The target is the PINc domain of endoribonuclease Nob1 from Methanocaldococcus jannaschii.

Target sequence: VLDASAIIHGYNPIIEEGEHYTTPEVLEEIESKKIIVEQALDFGKLKIMSPNREYIKKVEEVVKKTGDNLSQQDIGVLALALNLNAILYTDDYGIQNVAKKLNIEVR

Starting antibody Fv, numbered sequentially along each chain: VH: QVQLVQSGAEVKKPGSSVKVSCKASGYTFTSSYAHWVRQAPGQGLEWIGVIILSPGITAYNQKFKGRATITADKSTSTAYMELSSLRSEDTAVYYCARNEGEYSYYYLGMAVWGQGTLVTVSS VL: QIQLTQSPSSLSASVGDRVTITCSASSSFDYLYWYQQKPGKAPKAWIYKASNLASGVPSRFSGSGSGTDYTLTISSLQPEDFATYYCQQDQQIPSTFGGGTKVEIK

Structure prediction before any mutation:
Amino acid sequence: VLDASAIIHGYNPIIEEGEHYTTPEVLEEIESKKIIVEQALDFGKLKIMSPNREYIKKVEEVVKKTGDNLSQQDIGVLALALNLNAILYTDDYGIQNVAKKLNIEVR
Amino acid sequence: QVQLVQSGAEVKKPGSSVKVSCKASGYTFTSSYAHWVRQAPGQGLEWIGVIILSPGITAYNQKFKGRATITADKSTSTAYMELSSLRSEDTAVYYCARNEGEYSYYYLGMAVWGQGTLVTVSS
Amino acid sequence: QIQLTQSPSSLSASVGDRVTITCSASSSFDYLYWYQQKPGKAPKAWIYKASNLASGVPSRFSGSGSGTDYTLTISSLQPEDFATYYCQQDQQIPSTFGGGTKVEIK
């Protein structure tokens, strides 16, 4: 699962191994990498998916406990990683802290 | 009240292109996604693709990849869908649809629909 | 992509009947939508997120379900309810529609 920070900072799903996932809300924040994102979607290397509600609720419960200030976009990528049992790529320390509590592997 | 107004009906020859427009009017400031859907005569709804209006990222049904191009002009609140290499089976009513409100997290739905544009492809 | 199968493809019913339409998915998701379409008209948003009525939809309509199985129910069919109803998922791109269910007057 790709957070916006990973894409902006140069993660290219076209050249990386495996399938990649992101949320529609992440793509709203992508300005400079539009062509790479669209090519990754066209080649099937990136998929757009929303998390199931149960995983959103699990992430929200942890965020309340930790007191981290995460956006709905941040909650969405954590929930999607949990839903898919996938590795989360992000440079955001707040997301990394919550991911650790959820046993989500972060890179 | 939000309205989506589409361009008029078109008659096209096989092998040509068509570009359909969809203008949002009324009080809507918060729609983030525009969808294109078509319906062949007597048939069901078929999703063509979506544009995330800002920053303009598009995603397509694989059936239409290479032929469909979705664009938007945010300054005029207008979305466009161009379909190239037209065939007779592309004869359909083409609809635009938009989600309502920019706070529709995890929701790409089609709250508001245009009136439809009939595209007829005949030799 | 997620395949949606609607059942029945058509039905005939009388005013006052209880009508149930089903939508079955090839894989599990949370966000199902229903649209009503009358002949010669664009579809209208009818039910969103499985169970929420769109603005102006009469309370005789209800939606339910989760995972792979969803229903639209009309508790007491009225003359204005004769239309084709489509289910749709938007949780995974590409978005997909069911084949439609035509509700006709008997």

Every structure and every effect on binding described here is predicted by computation, not measured.

The first candidate swaps heavy Ile52 to Tyr, heavy Pro55 to Ile, heavy Tyr107 to His and light Phe29 to Asn, and scores about level with the starting design. In CDR-H2, heavy Tyr52 keeps target Leu27 but trades Glu28 for Pro24, while heavy Ile55 stays against target Ile30 and Glu31 and also lets go of Glu28. The other two new residues make no steady contact. The interface seems rearranged more than improved, and the starting design remains the running best.

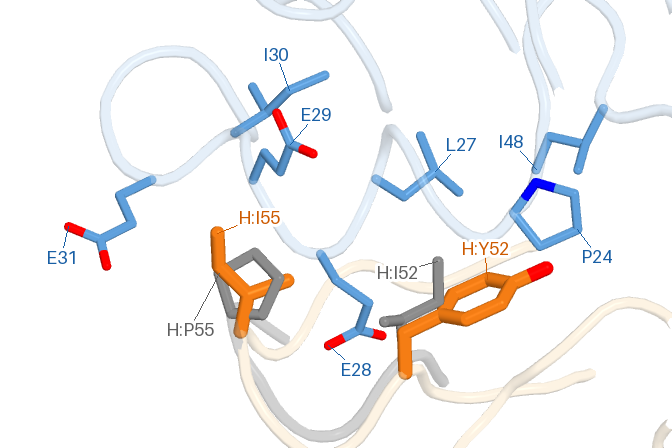
Heavy Pro55 to Ile and Ile52 to Tyr near target Pro24, Leu27, Glu28, Ile30 and Glu31, with old side chains gray, new ones orange and target residues blue. Dashes in these pictures mark polar contacts in a single prediction; the discussion ignores those that don't recur across predictions.

Swapping heavy Pro55 to Thr and light Ile93 to Trp is predicted to stabilize the complex. Heavy Thr55 still rests on target Glu28 and Ile30 and adds a hydrogen bond to the backbone of Leu27, which proline has no donor to make. Light Trp93 keeps the backbone pairing and packing with target strand residue Ile48, and its larger ring also reaches target Pro24. Either gain could account for the result. Both swaps are carried forward in the new running best.

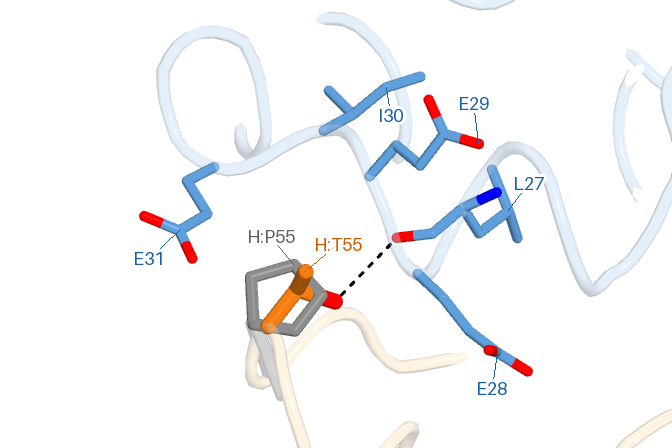
Heavy Pro55 to Thr beside the target stretch from Leu27 to Glu31.

With heavy Tyr105 to Pro and light Asp90 to Thr, the next candidate scores about the same as the running best. Heavy Tyr105 lies against target Ile56 and hydrogen bonds to Gln72, whereas proline only touches Gln72. Neighboring heavy Tyr106 gains packing and a backbone hydrogen bond with target Glu25, which may make up the loss. Light position 90 has no steady contact either way. Neither swap is kept.

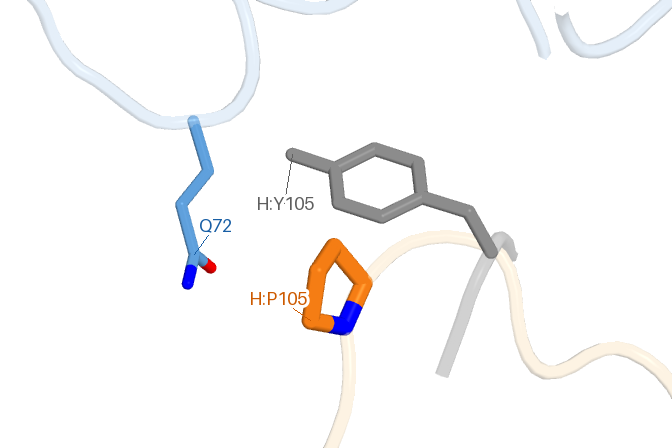
Heavy Tyr105 to Pro beside target Gln72, with the old binder laid onto the new pose.

Heavy Thr55 to Pro, light Gln91 to Asn, light Gln92 to Tyr and light Trp93 to His together score far below the running best and are dropped. The swaps remove the threonine that bonds to target Leu27 and replace the CDR-L3 residues lying along target Ile48, Met49 and Ser50. Disturbing both patches at once is a plausible cause, but this antibody cannot be placed reliably on the target, so its new contacts are unknown.

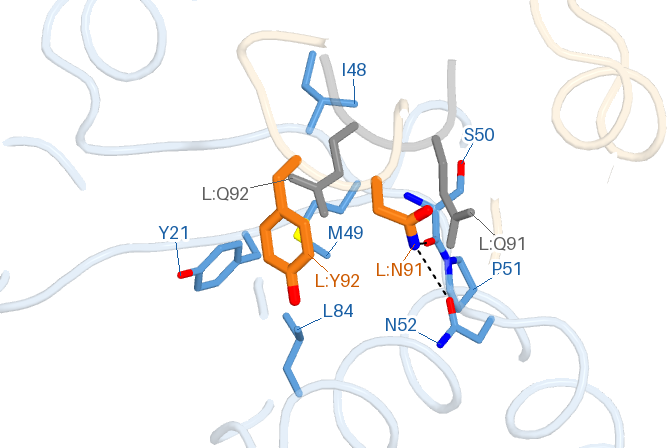
Light Gln91 to Asn and Gln92 to Tyr, shown with target Ile48, Met49, Ser50 and Asn52.

The pair heavy Ile52 to Leu and heavy Ser104 to Tyr is predicted to destabilize the complex slightly. Leucine touches the same target residues as isoleucine, Leu27 and Glu28. The bigger change is in CDR-H3, where the small heavy Ser104 hydrogen bonds to target Glu25 and Ser50, while tyrosine leans on Glu25 and bonds to Gln72 and Gln73 instead. The salt bridge from light Asp30 to target Arg53 also disappears. The new bonds apparently fall just short of replacing the old, and the running best stands.

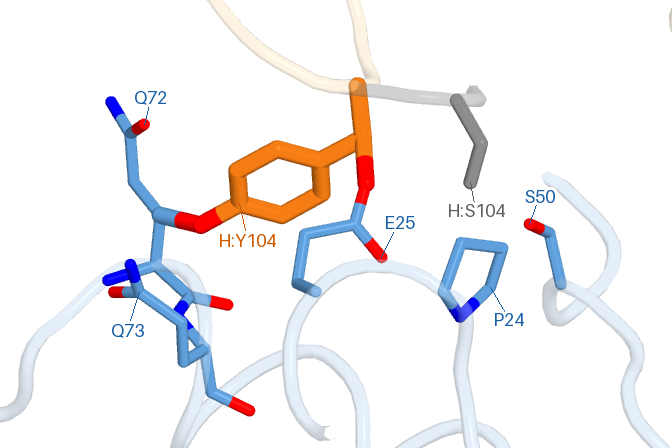
Heavy Ser104 to Tyr among target Glu25, Ser50, Gln72 and Gln73.

A candidate carrying heavy Ser32 to Ala, heavy Ile57 to Trp, heavy Tyr103 to Arg and light Tyr31 to Phe scores far below the running best. Heavy Ile57 sits against target Leu27, Ile30 and Lys34, and tryptophan extends this to Val37 and Glu38, but adjacent heavy Thr58 loses its backbone hydrogen bond to target Glu38. Heavy Arg103 leaves target Gln72 for Pro24 and Ser50, and heavy Glu102 ends up near the like charge of target Glu28. Heavy Ala32 makes no steady contact, and light Phe31 stays on target Arg53. Shifted loops and charge repulsion may outweigh the wider packing, though no single swap can be blamed. None is kept.

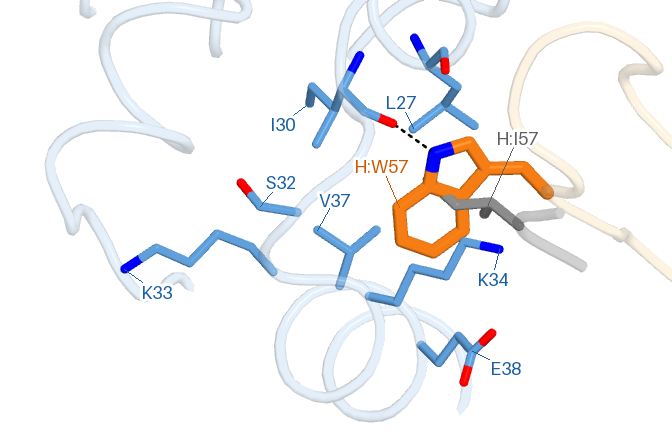
Heavy Ile57 to Trp against target Leu27, Ile30, Lys34, Val37 and Glu38.

On its own, light Gln92 to Met scores slightly above the running best. Both side chains lie against target Met49, and no other contact changes. Methionine is similar in length to glutamine but nonpolar, so it probably suits this hydrophobic strand residue a little better. The swap joins the running best.

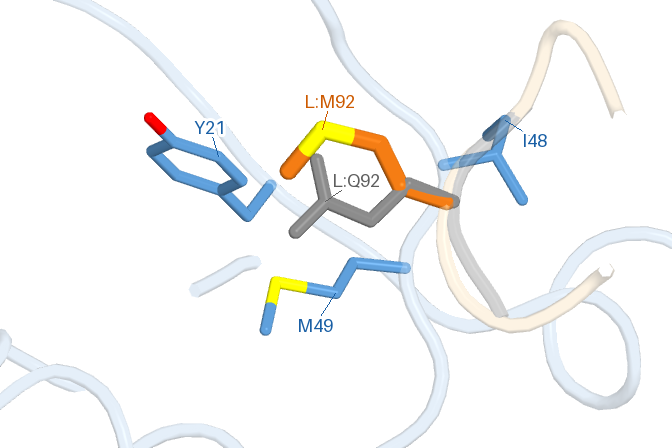
Light Gln92 to Met beside target Tyr21, Ile48 and Met49.

Combining heavy Ser31 to Asp, heavy Thr55 to Pro, light Gln91 to Asn and light Met92 to Tyr is predicted to destabilize the complex greatly. Heavy Pro55 touches a broad patch of the target, out to Lys34, but lacks the hydrogen bond to the Leu27 backbone. The shorter light Asn91 keeps its bonds to the backbone of target Ser50, yet loses the packing there and the bond to target Asn52. Light Tyr92 still meets target Met49, and heavy Asp31 has no steady partner. The lost polar contacts are possible causes that this candidate cannot separate. The running best is unchanged.

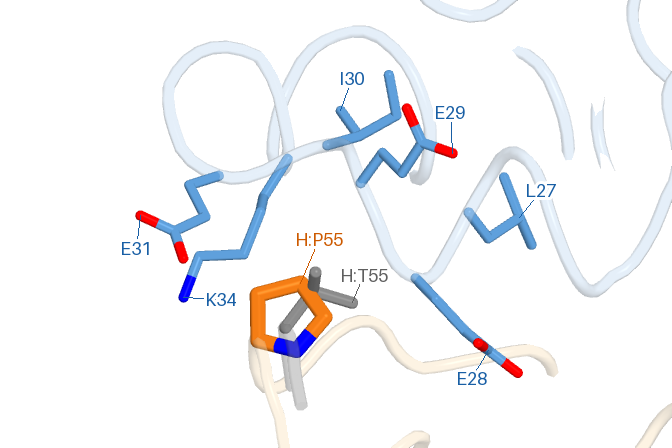
Heavy Thr55 to Pro near target Leu27, Glu28, Ile30, Glu31 and Lys34.

Heavy Ser31 to Asn, heavy Ser32 to Tyr, heavy Tyr33 to Trp and light Asp90 to Thr leave the predicted stability about where it is. Heavy Trp33 does what the tyrosine does, covering target Pro24 and Glu28 and hydrogen bonding to Glu28, which suggests that this site accepts more than one aromatic ring. The other three positions have no lasting contact before or after. These swaps are not carried forward.

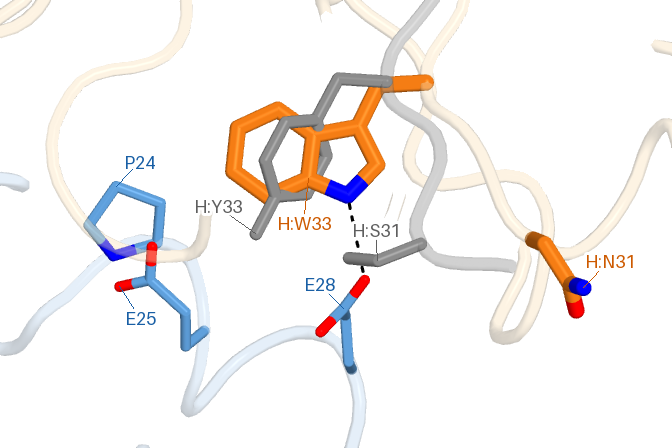
Heavy Tyr33 to Trp and Ser31 to Asn, shown with target Pro24, Glu25 and Glu28.

The single swap light Gln91 to Ser scores about level with the running best and is not kept. Serine gives up the glutamine's side-chain contacts with target Ser50 and Asn52 but preserves the backbone-to-backbone bond with Ser50. That pairing may be what matters here, although new contacts from heavy Tyr103 to target Glu28 could be compensating. The result also makes the lost Asn52 bond an unlikely sole cause of the earlier drop with light Asn91.

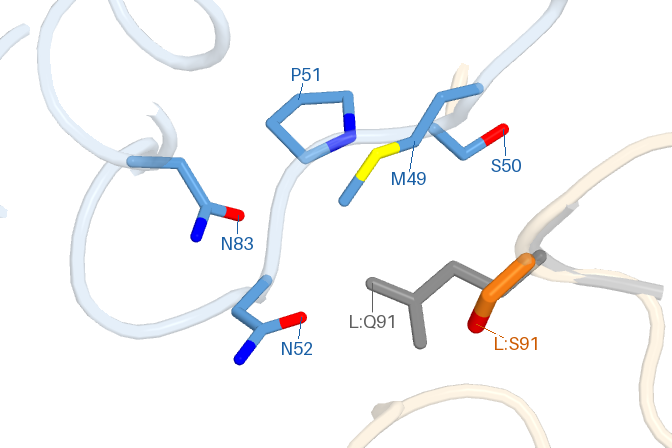
Light Gln91 to Ser beside target Met49, Ser50, Pro51 and Asn52.

The next candidate swaps heavy Thr55 to Pro, light Asp90 to Thr, light Met92 to Gln and light Trp93 to Leu, and scores far below the running best. Proline again forfeits the bond to the target Leu27 backbone, and light Leu93 holds target Ile48 without reaching Pro24. Light Gln92 still touches target Met49 and makes only a slight difference when tested alone, while light Thr90 has no steady contact and appears in two level candidates. By inference, most of the loss lies with heavy position 55, light position 93 or both. All four swaps are dropped.

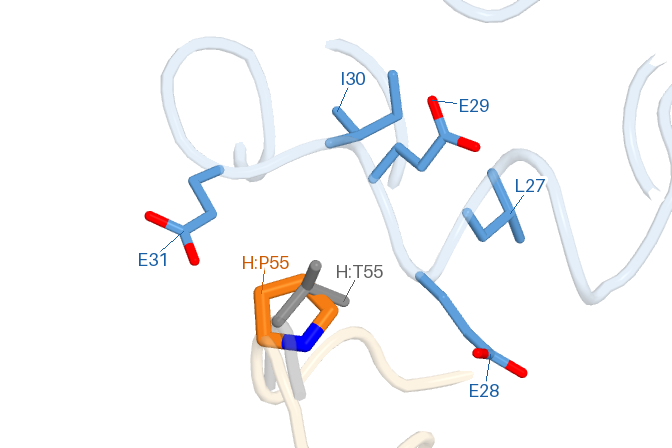
Heavy Thr55 to Pro alongside target Leu27, Glu28, Ile30 and Glu31.

Together, heavy Ser31 to Asn, heavy Ala34 to Met, light Ala50 to Gly and light Asn52 to Thr are predicted to destabilize the complex slightly. None of these positions touches the target steadily in either form. Elsewhere, CDR-H3 gains some contacts and CDR-H2 loses its hold on target Val37 and the Glu28 backbone, but the contacts give no clear explanation. The running best stays.

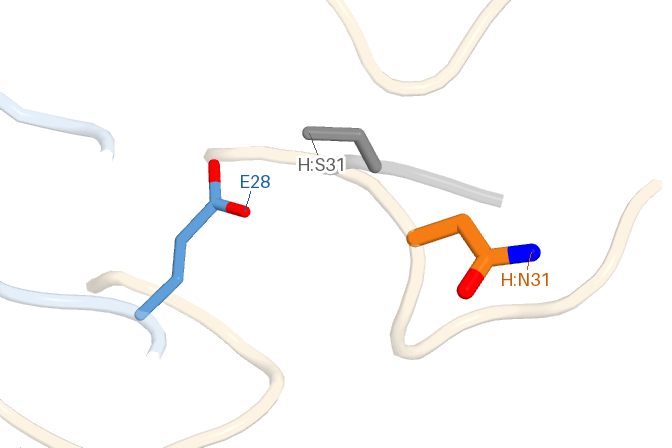
Heavy Ser31 to Asn, shown with target Glu28.

With heavy Ser31 to Asn, heavy Tyr33 to Phe, heavy Ile52 to Val and heavy Ser54 to Lys, the design scores above the running best. Heavy Phe33 covers target Pro24 and Glu28 without the tyrosine's hydrogen bond, and the smaller heavy Val52 still meets target Leu27 and Glu28. Heavy Lys54 trades a bond to the backbone of target Glu28 for packing against that residue. Its positive charge may suit this acidic stretch, though no salt bridge appears. Heavy Asn31 makes no steady contact, while light Trp93 now also reaches target Leu27 and heavy Ser104 meets target Pro24. The credit cannot be divided, and all four swaps enter the running best.

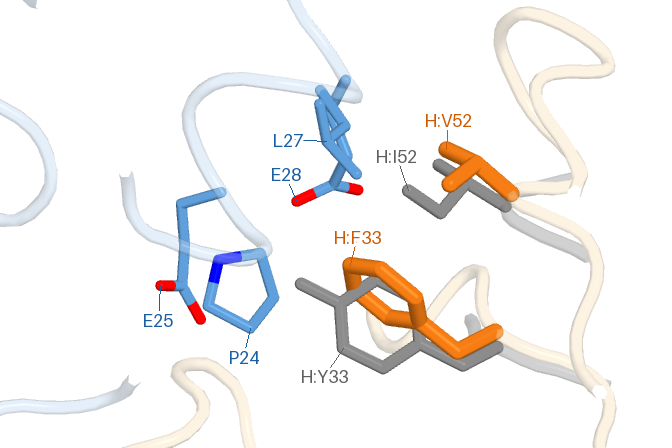
Heavy Tyr33 to Phe and Ile52 to Val facing target Pro24, Glu25, Leu27 and Glu28.

Swapping heavy Ser32 to Arg, heavy Tyr105 to Leu, heavy Tyr107 to Arg and light Asp30 to Leu gives a candidate that scores slightly below the running best. Heavy Arg32 turns a hydrogen bond with target Glu28 into a salt bridge, and heavy Arg107 bonds to target Ser50. Against that, heavy Leu105 packs more widely but loses the hydrogen bonding to target Gln72, and light Leu30 gives up target Arg53, salt bridge included. The losses seem to narrowly outweigh the gains, and the swaps are not kept.

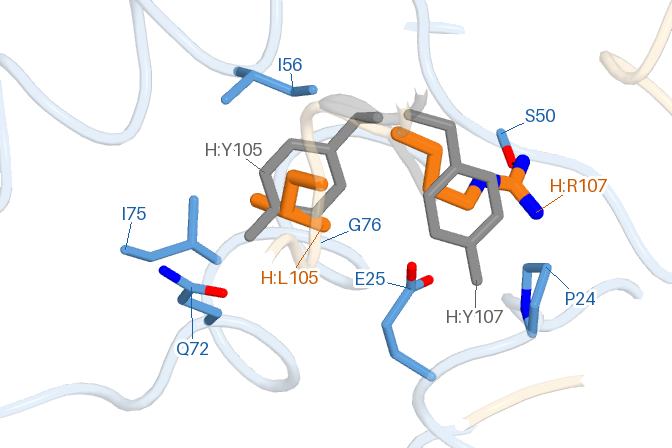
Heavy Tyr105 to Leu and Tyr107 to Arg among target Glu25, Ser50, Ile56, Gln72, Ile75 and Gly76.

Heavy Ser104 to Lys with light Trp93 to Asn is predicted to destabilize the complex by a large margin. The long lysine leaves the serine's site among target Pro24, Glu25 and Ser50 and contacts Gln72 instead. Light Asn93 keeps the backbone pairing and contact with target Ile48 but no longer covers Pro24 or Leu27. A polar network and a hydrophobic contact go at once, and either could drive the result. The running best holds.

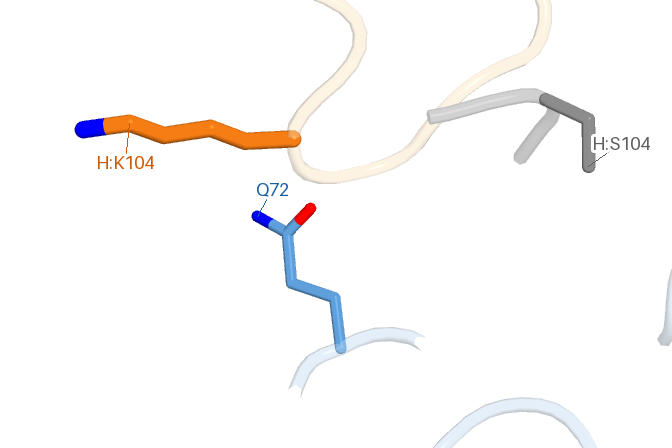
Heavy Ser104 to Lys beside target Gln72, with the old binder superposed on the new pose.

The overall best design carries heavy Ser31 to Asn, Tyr33 to Phe, Ile52 to Val, Ser54 to Lys and Pro55 to Thr, with light Gln92 to Met and Ile93 to Trp. It scores far above the starting design, and its interface is predicted with confidence.

Final sequence: VH: QVQLVQSGAEVKKPGSSVKVSCKASGYTFTNSFAHWVRQAPGQGLEWIGVIVLKTGITAYNQKFKGRATITADKSTSTAYMELSSLRSEDTAVYYCARNEGEYSYYYLGMAVWGQGTLVTVSS VL: QIQLTQSPSSLSASVGDRVTITCSASSSFDYLYWYQQKPGKAPKAWIYKASNLASGVPSRFSGSGSGTDYTLTISSLQPEDFATYYCQQDQMWPSTFGGGTKVEIK

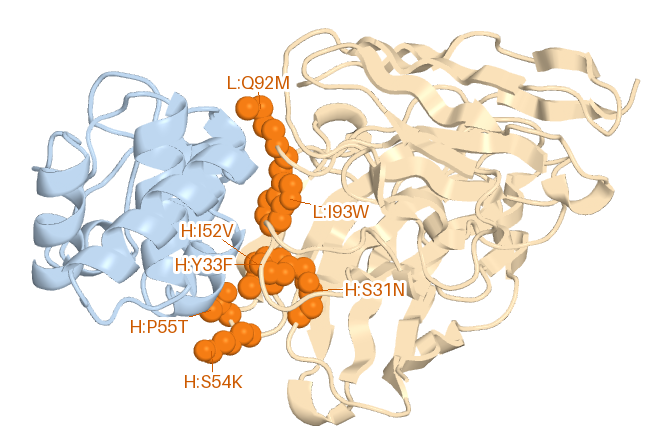
The whole final complex, with the target pale blue, the binder pale orange and the side chains that differ from the start as orange spheres.

Along the target surface from Pro24 to Glu38, the predictions favor compact packing with a few well-placed hydrogen bonds. That means an aromatic ring at heavy 33, which need not carry a hydroxyl, modest aliphatic residues at heavy 52 and 57, and threonine at heavy 55 to bond to the target Leu27 backbone. Heavy Thr58 holds target Glu38, and lysine at heavy 54 fits beside target Glu28, though its own contribution is untested.

Along target Ile48 to Arg53, they favor backbone pairing from light 91 and 93, methionine at light 92 against target Met49, and a large aromatic, tryptophan, at light 93 to span target Ile48, Pro24 and Leu27. Light 91 accepts glutamine or serine, and an acidic light 30 complements target Arg53. In CDR-H3, they favor a small polar residue at heavy 104 between target Glu25 and Ser50, while heavy 105 appears more tolerant.

The predictions argue against returning proline to heavy 55, shrinking light Trp93, enlarging heavy 57 or 104, and giving up the salt bridge to target Arg53, although each of these warnings comes from candidates with several swaps.